# Single-residue replacements in a minibinder against a DUF4180 protein

The target was a bacterial DUF4180 domain-containing protein.

Target sequence: MGDDRVFVYEQDKPRLRGGDDVLDLIGEAGYRGATWVAVPVGRLPEDFFSLRTGVAGEIVQKFANYRLGLAVVGDVADRAAASESFAAWVREADRGRQVWFVADLDELRTRLGRDT

Starting binder sequence: SRSERFKEARKEFIEGLKRSEEPIFRRWAEKSEGPGDEEFVRFVKNFLRMVPDEELRRLARRVLEAAQ

Backbone model:
């Protein structure tokens, strides 16, 4: 009865650094059959939110290579206010099926239900 | 026999994963050494959804065919 489409990275887990730890996450989620991985905003490396670092692009590409979506869960308003490029990316990403920015897991699950 | 074909297909697929330089494939090979046949077959189905590599997909399909 559970929704196996979503793998949730818990808030009590270490902050991701963007390298092998992301591959470990993708590997576990994919092994279990997930199609989306939910990561709390505070569990992403800070450079994820500075697009010029390339960290977001690298992480997102890793998920895309294995046909997994990445859902960033939590409030990104302050980061969007501080960076026009990040704000633009959030709007463009939300139109697609690769990266979503959602306030909470309920919003993510509602959005996945509309995509059946 | 069907059981022997399945065991051979499973072994070949896991060896295929091990030959890859992709770290995720190596992790999947390690996870695949222990589980019973049903869990392994579920993973192979997930693999086919995620991975485009045609040679590995061929090996994965042989596992599913042998599991029938």
């Amino acid at each position: 009865m559970g929704d196996d489409r979503v793998f949730v990275y818990e808030q009590d887990k270490p902050r991701l650094r963007g390298g092998d730890d992301v591959l470990d996450l993708i590997g576990e989620a994919g092994y279990r059959g997930a199609t989306w991985v939910a990561v709390p905003v505070g569990r992403l490396p800070e450079d994820f939110f500075s697009l010029r670092t390339g960290v977001a692009g690298e992480i997102v590409q890793k998920f895309a290579n294995y046909r997994l979506g990445l859902a960033v869960v939590g409030d990104v308003a302050d980061r969007a206010a501080a960076s026009e490029s990040f704000a633009a990316w959030v709007r463009e990403a939300d139109r697609g099926r690769q990266v979503w920015f959602v306030a909470d897991l309920d919003e993510l699950r509602t959005r996945l239900g509309r995509d059946t | 026999s069907r059981s022997e074909r399945f065991k051979e297909a499973r072994k070949e697929f896991i060896e295929g994963l091990k030959r890859s330089e992709e770290p995720i494939f190596r992790r999947w090979a390690e996870k695949s050494e222990g589980p019973g046949d049903e869990e392994f077959v579920r993973f192979v189905k997930n693999f086919l959804r995620m991975v485009p590599d045609e040679e590995l997909r061929r090996l994965a399909r042989r596992v599913l065919e042998a599991a029938q």

All structures, and all gains, losses and neutral effects, were computed rather than measured.

(1) The first variant carried P35L, in a binder loop where the proline only grazed target Y31. It was predicted to bind far more loosely than the starting design, which remained the parent sequence. The leucine packed against Y31, but binder E39 lost its hydrogen bond to that tyrosine and binder W28 lost contact with target Y66. Proline restricts the backbone, so its removal may have loosened the loop between the two contacting helices.

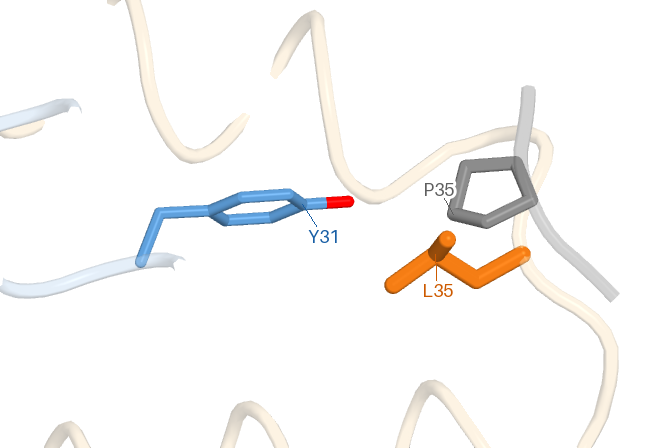
P35L beside target Y31, with the old side chain in gray, the new one in orange and the target residue in blue. The close-ups each come from a single predicted structure, whose polar contacts are dashed; the text goes by what most predictions agree on, which may be fewer bonds.

(2) M50F replaced a helix 3 methionine that lay against target G30 and Y66. Modelled binding ended up worse. The phenylalanine rested on target R67 instead, and binder N46 lost its hydrogen bond to the backbone of target Y31. A rigid ring probably could not settle where the flexible methionine had.

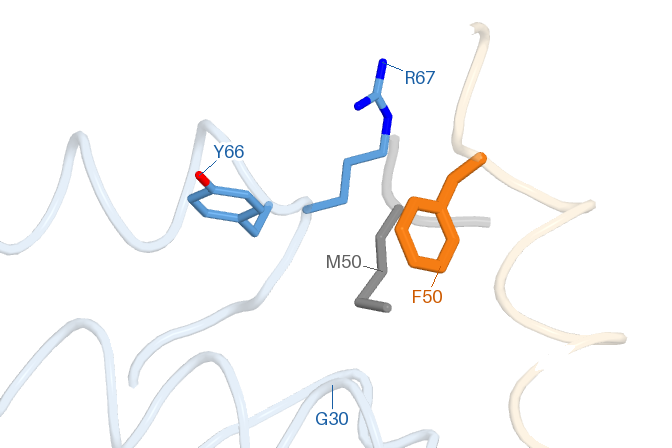
M50F with target G30, Y66 and R67.

(3) N46I altered a helix 3 asparagine that hydrogen-bonded to the backbone of target Y31 and touched target G33. The prediction was a large impairment. Isoleucine still touched G33 but had no polar group for the bond, and binder R49 also lost its bond to the G33 backbone. This stretch of target backbone appeared to need a polar partner.

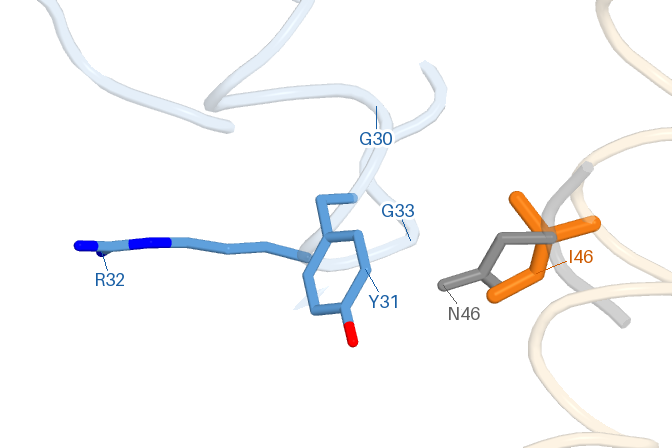
N46I with target G30, Y31, R32 and G33.

(4) W28N removed a helix 2 tryptophan that packed against target G27, Y31 and Y66 and hydrogen-bonded to the G27 backbone. Given this replacement, binding was expected to be greatly diminished. The variant could not be placed reliably on the target, so its contacts were unknown. Asparagine was presumably too small to cover the surface spanned by the indole ring.

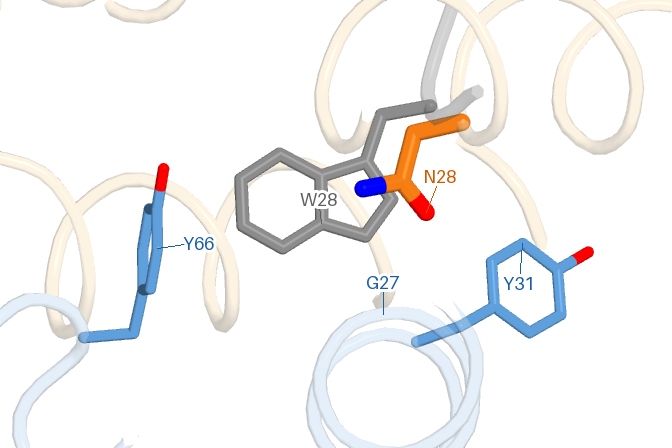
W28N with target G27, Y31 and Y66.

(5) P35F put an aromatic ring in place of the loop proline at the edge of target Y31. The variant was computed to bind much less tightly than the parent sequence. Phenylalanine packed against Y31 and no contacts were lost, so the interface did not explain the result. As with leucine, the cost may have lain in the shape or stiffness of the loop.

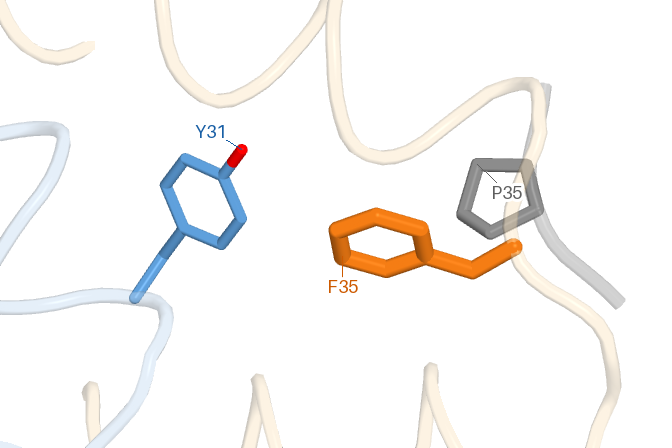
P35F beside target Y31.

(6) R49K changed a helix 3 arginine that hydrogen-bonded to the backbone of target G33 and, through its own backbone, to target R67. Affinity was estimated to be lower than that of the parent sequence. Lysine retained the R67 bond but not the one to G33. Since both residues are positive, the reach and hydrogen-bonding capacity of arginine probably mattered more than its charge.

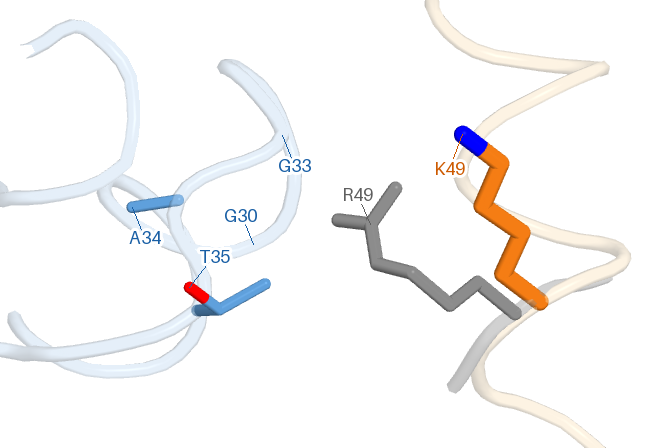
R49K with target G30, G33, A34 and T35.

(7) F25L shrank a helix 2 residue that made only glancing contact with target Y66. The prediction for this replacement was looser binding. Leucine was just as peripheral, while binder W28 gained contact with target G30 and binder E39 lost its bond to target Y31. These shifts offered no clear cause, although the phenylalanine may have supported the binder's own fold.

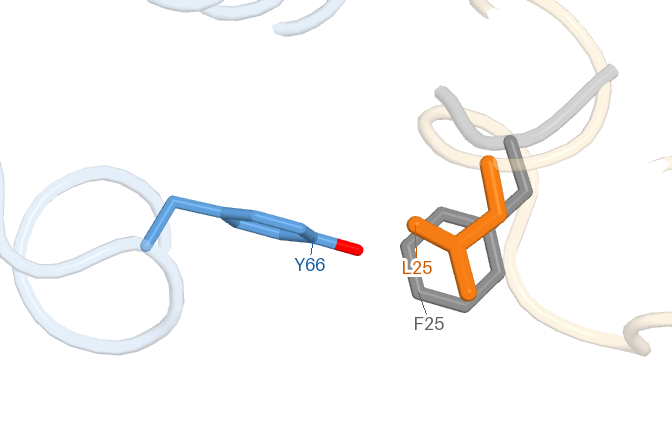
F25L near target Y66.

(8) R49P placed a proline in helix 3, at the arginine that bonded to target G33 and R67. The binder came out worse in predicted binding. Proline made no lasting contact with the target, and binder N46 lost its bond to the backbone of target Y31. Besides removing the arginine's bonds, proline may have distorted the helix, as it lacks a backbone amide hydrogen.

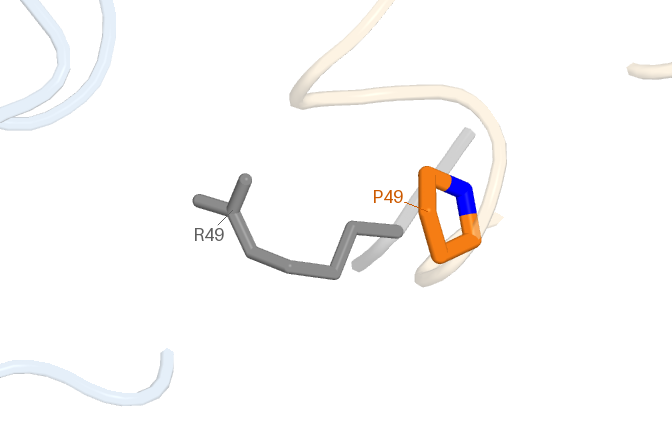
R49P, with the old binder laid onto the new pose and no target residue near enough to draw.

(9) N46L exchanged the asparagine that bonded to the backbone of target Y31 and touched G33 for leucine. A severe impairment was computed. No trustworthy bound arrangement emerged, but the result matched that for isoleucine and again suggested that a hydrocarbon side chain could not stand in for the amide.

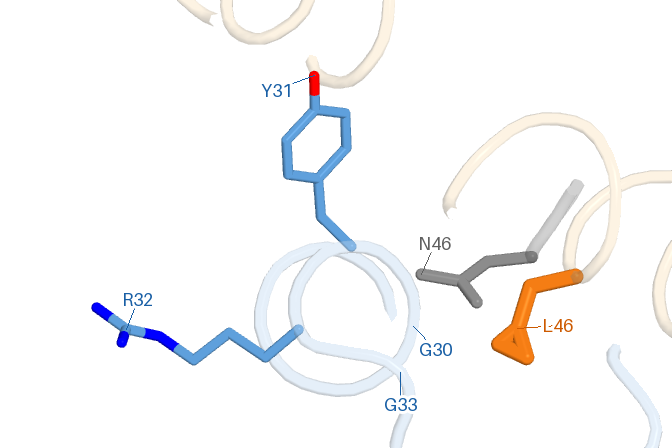
N46L with target G30, Y31, R32 and G33.

(10) N46Q lengthened the same asparagine, next to target Y31 and G33, by a methylene group. With this replacement, expected binding was essentially unaltered, and the parent sequence was retained. Glutamine stayed against G33 and hydrogen-bonded to the backbone of target A34 instead of Y31. The position seemed to tolerate extra length provided that an amide could still reach the target backbone.

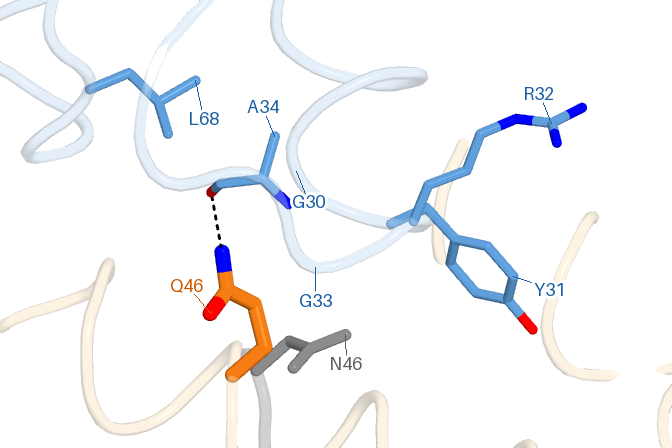
N46Q with target G30 through A34 and L68.

(11) I24L moved the branch point of a helix 2 side chain that packed against target L23, I26 and Y66. The variant was predicted to bind more tightly and became the parent sequence. Leucine lay against target G27 and Y66. Binder N46 now bonded to the backbone of target G30 and A34 rather than Y31, and the backbone of binder K31 gained a bond to target Y31.

Removing the branch next to the backbone may have suited the helix and let the binder seat more favorably. The bonds from binder E39 to target Y31 and from binder R49 to target G33 were lost, so neither appeared essential.

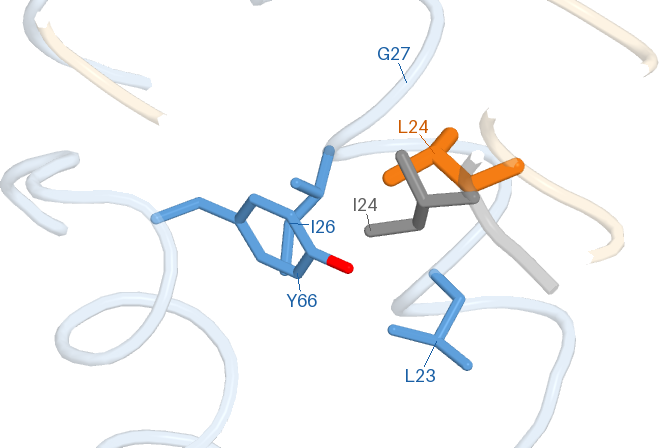
I24L with target L23, I26, G27 and Y66.

(12) M50I, made in the new parent sequence, replaced the methionine resting on target G30 and Y66. Modelled binding ended up much worse. Isoleucine kept Y66 but not G30, while binder W28 lost target Y66 and binder N46 lost its bond to target A34. Phenylalanine had also given up G30, which suggested that reaching this glycine took a long, unbranched chain.

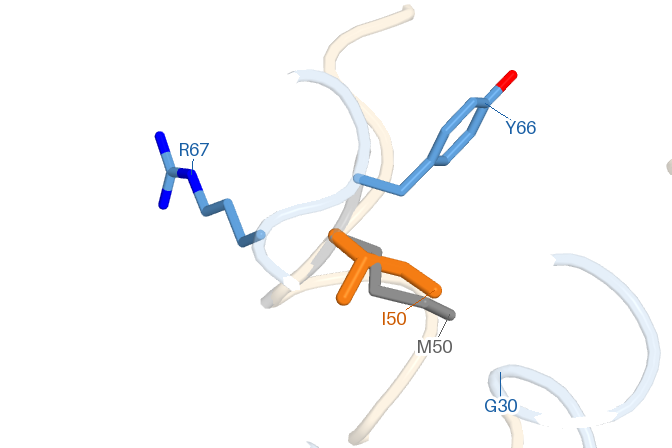
M50I with target G30, Y66 and R67.

(13) R49K was tested in the I24L background, where the arginine bonded to the backbone of target A34 and R67 and lay against T35. The computed effect was a large impairment. Lysine was left with a bond from its own backbone to R67, and binder N46 reverted from target G30 and A34 to Y31. The penalty exceeded the earlier one, perhaps because the arginine had become more closely engaged with the target loop.

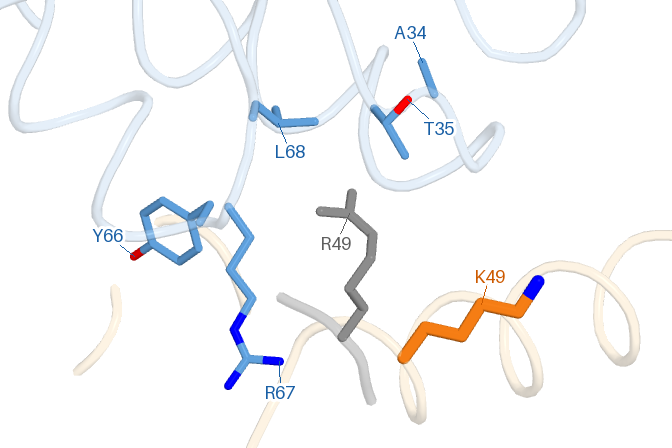
R49K with target A34, T35, Y66, R67 and L68.

(14) F43L removed a helix 3 aromatic ring that packed against target Y31. Given this change, sharply diminished binding was expected. Leucine still touched Y31, but binder W28 shifted from target Y66 to G30, and the bonds from binder K31 to target Y31 and from binder N46 to target G30 disappeared. The larger ring probably helped to hold the surrounding interface in register.

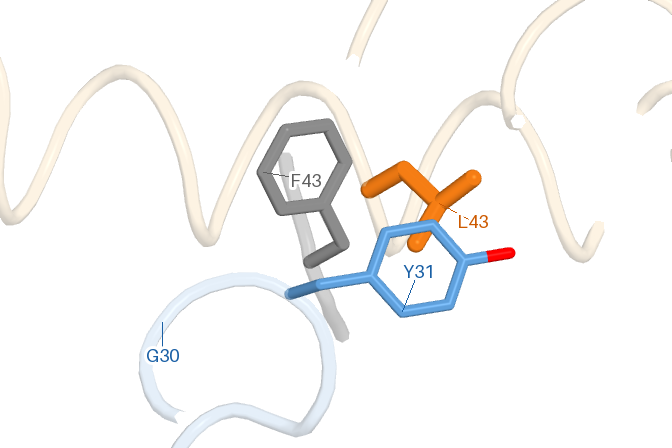
F43L with target G30 and Y31.

(15) N46L was also made in the I24L background, where the asparagine bonded to the backbone of target G30 and A34 and touched G33. The variant was predicted to bind far less tightly than the parent sequence. Once more it could not be positioned with confidence, and the loss of the amide's hydrogen bonds remained the likeliest reason.

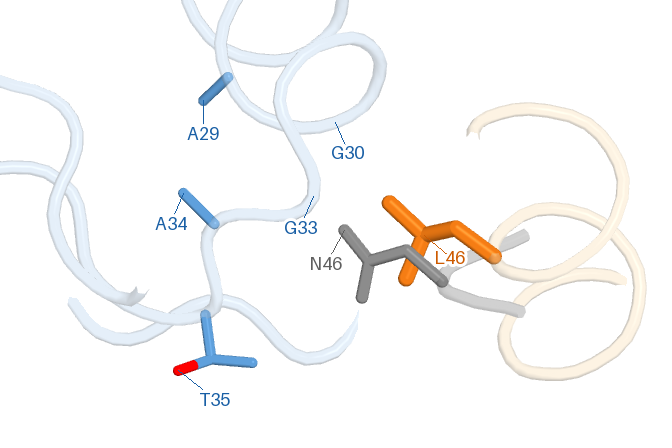
N46L with target A29, G30, G33, A34 and T35.

(16) L24M put an unbranched side chain in place of the leucine lying against target G27 and Y66. Affinity was estimated to be higher, and this variant became the parent sequence. Methionine kept those contacts and recovered target L23 and I26, which the original isoleucine had touched, with no changes elsewhere. Its length and flexibility probably let it cover more of this hydrophobic patch than either branched residue.

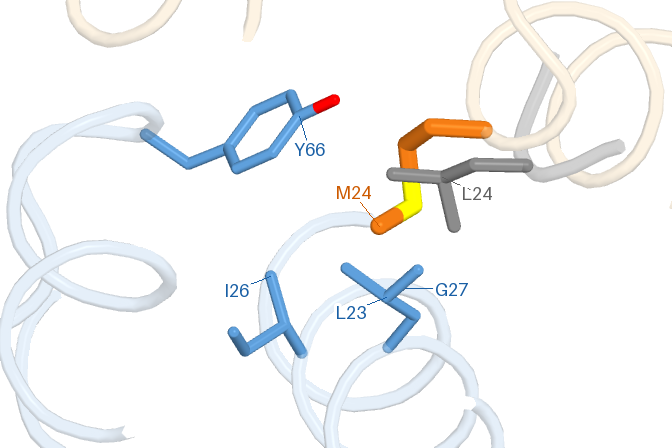
L24M with target L23, I26, G27 and Y66.

(17) M50F was made in the parent sequence carrying M24, where binder M50 still packed against target G30 and Y66. Predicted binding was much looser, and the replacement was not kept. The ring again lay on target R67, and binder N46 lost both its bond to target G30 and its contact with G33. As before, the bulky side chain appeared to fit poorly and to disturb its neighbor one helical turn away.

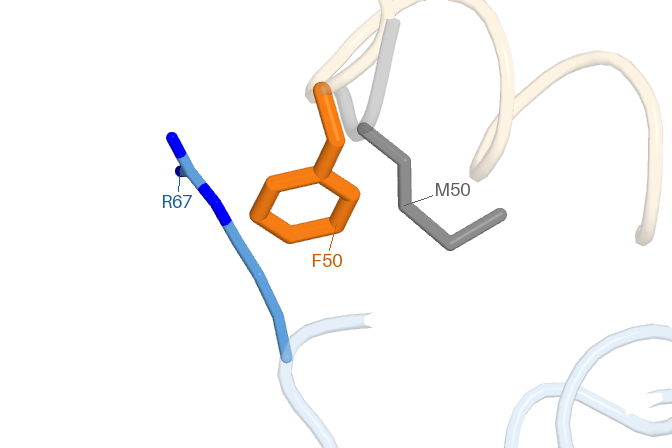
M50F beside target R67, with the old binder laid onto the new pose.

The best design was variant 16, which differed from the start only by I24M, reached by way of leucine. It was predicted to bind far better than the starting design, and its interface was modelled with confidence.

Final binder sequence: SRSERFKEARKEFIEGLKRSEEPMFRRWAEKSEGPGDEEFVRFVKNFLRMVPDEELRRLARRVLEAAQ

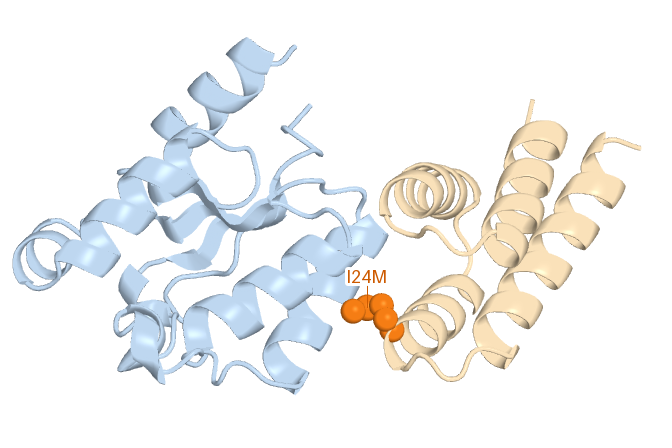
The final complex, with the target in pale blue, the binder in pale orange and the changed side chain, binder M24, as orange spheres.

Overall, the predictions favored a binder that covered the target surface around G27, G30, Y31 and Y66 with closely fitting hydrophobic side chains. At binder position 24, methionine was preferred to leucine, and leucine to isoleucine. Methionine was also favored at position 50, where it alone among the residues tried reached target G30. The large aromatic side chains of binder W28 and F43, both against target Y31, were strongly preferred to the smaller ones tested.

Along the target backbone from G30 to A34, the predictions favored hydrogen-bonding partners: an amide at binder position 46 and arginine at 49. Salt bridges from binder R27, K31 and E39 to target D24, E28 and R32, respectively, also featured in the final model, although these positions were never varied. The changes to avoid in the binder, according to the predictions, were aliphatic residues at 46, lysine or proline at 49, branched or aromatic residues at 50, and the loss of F25 or P35, even though these last two scarcely met the target.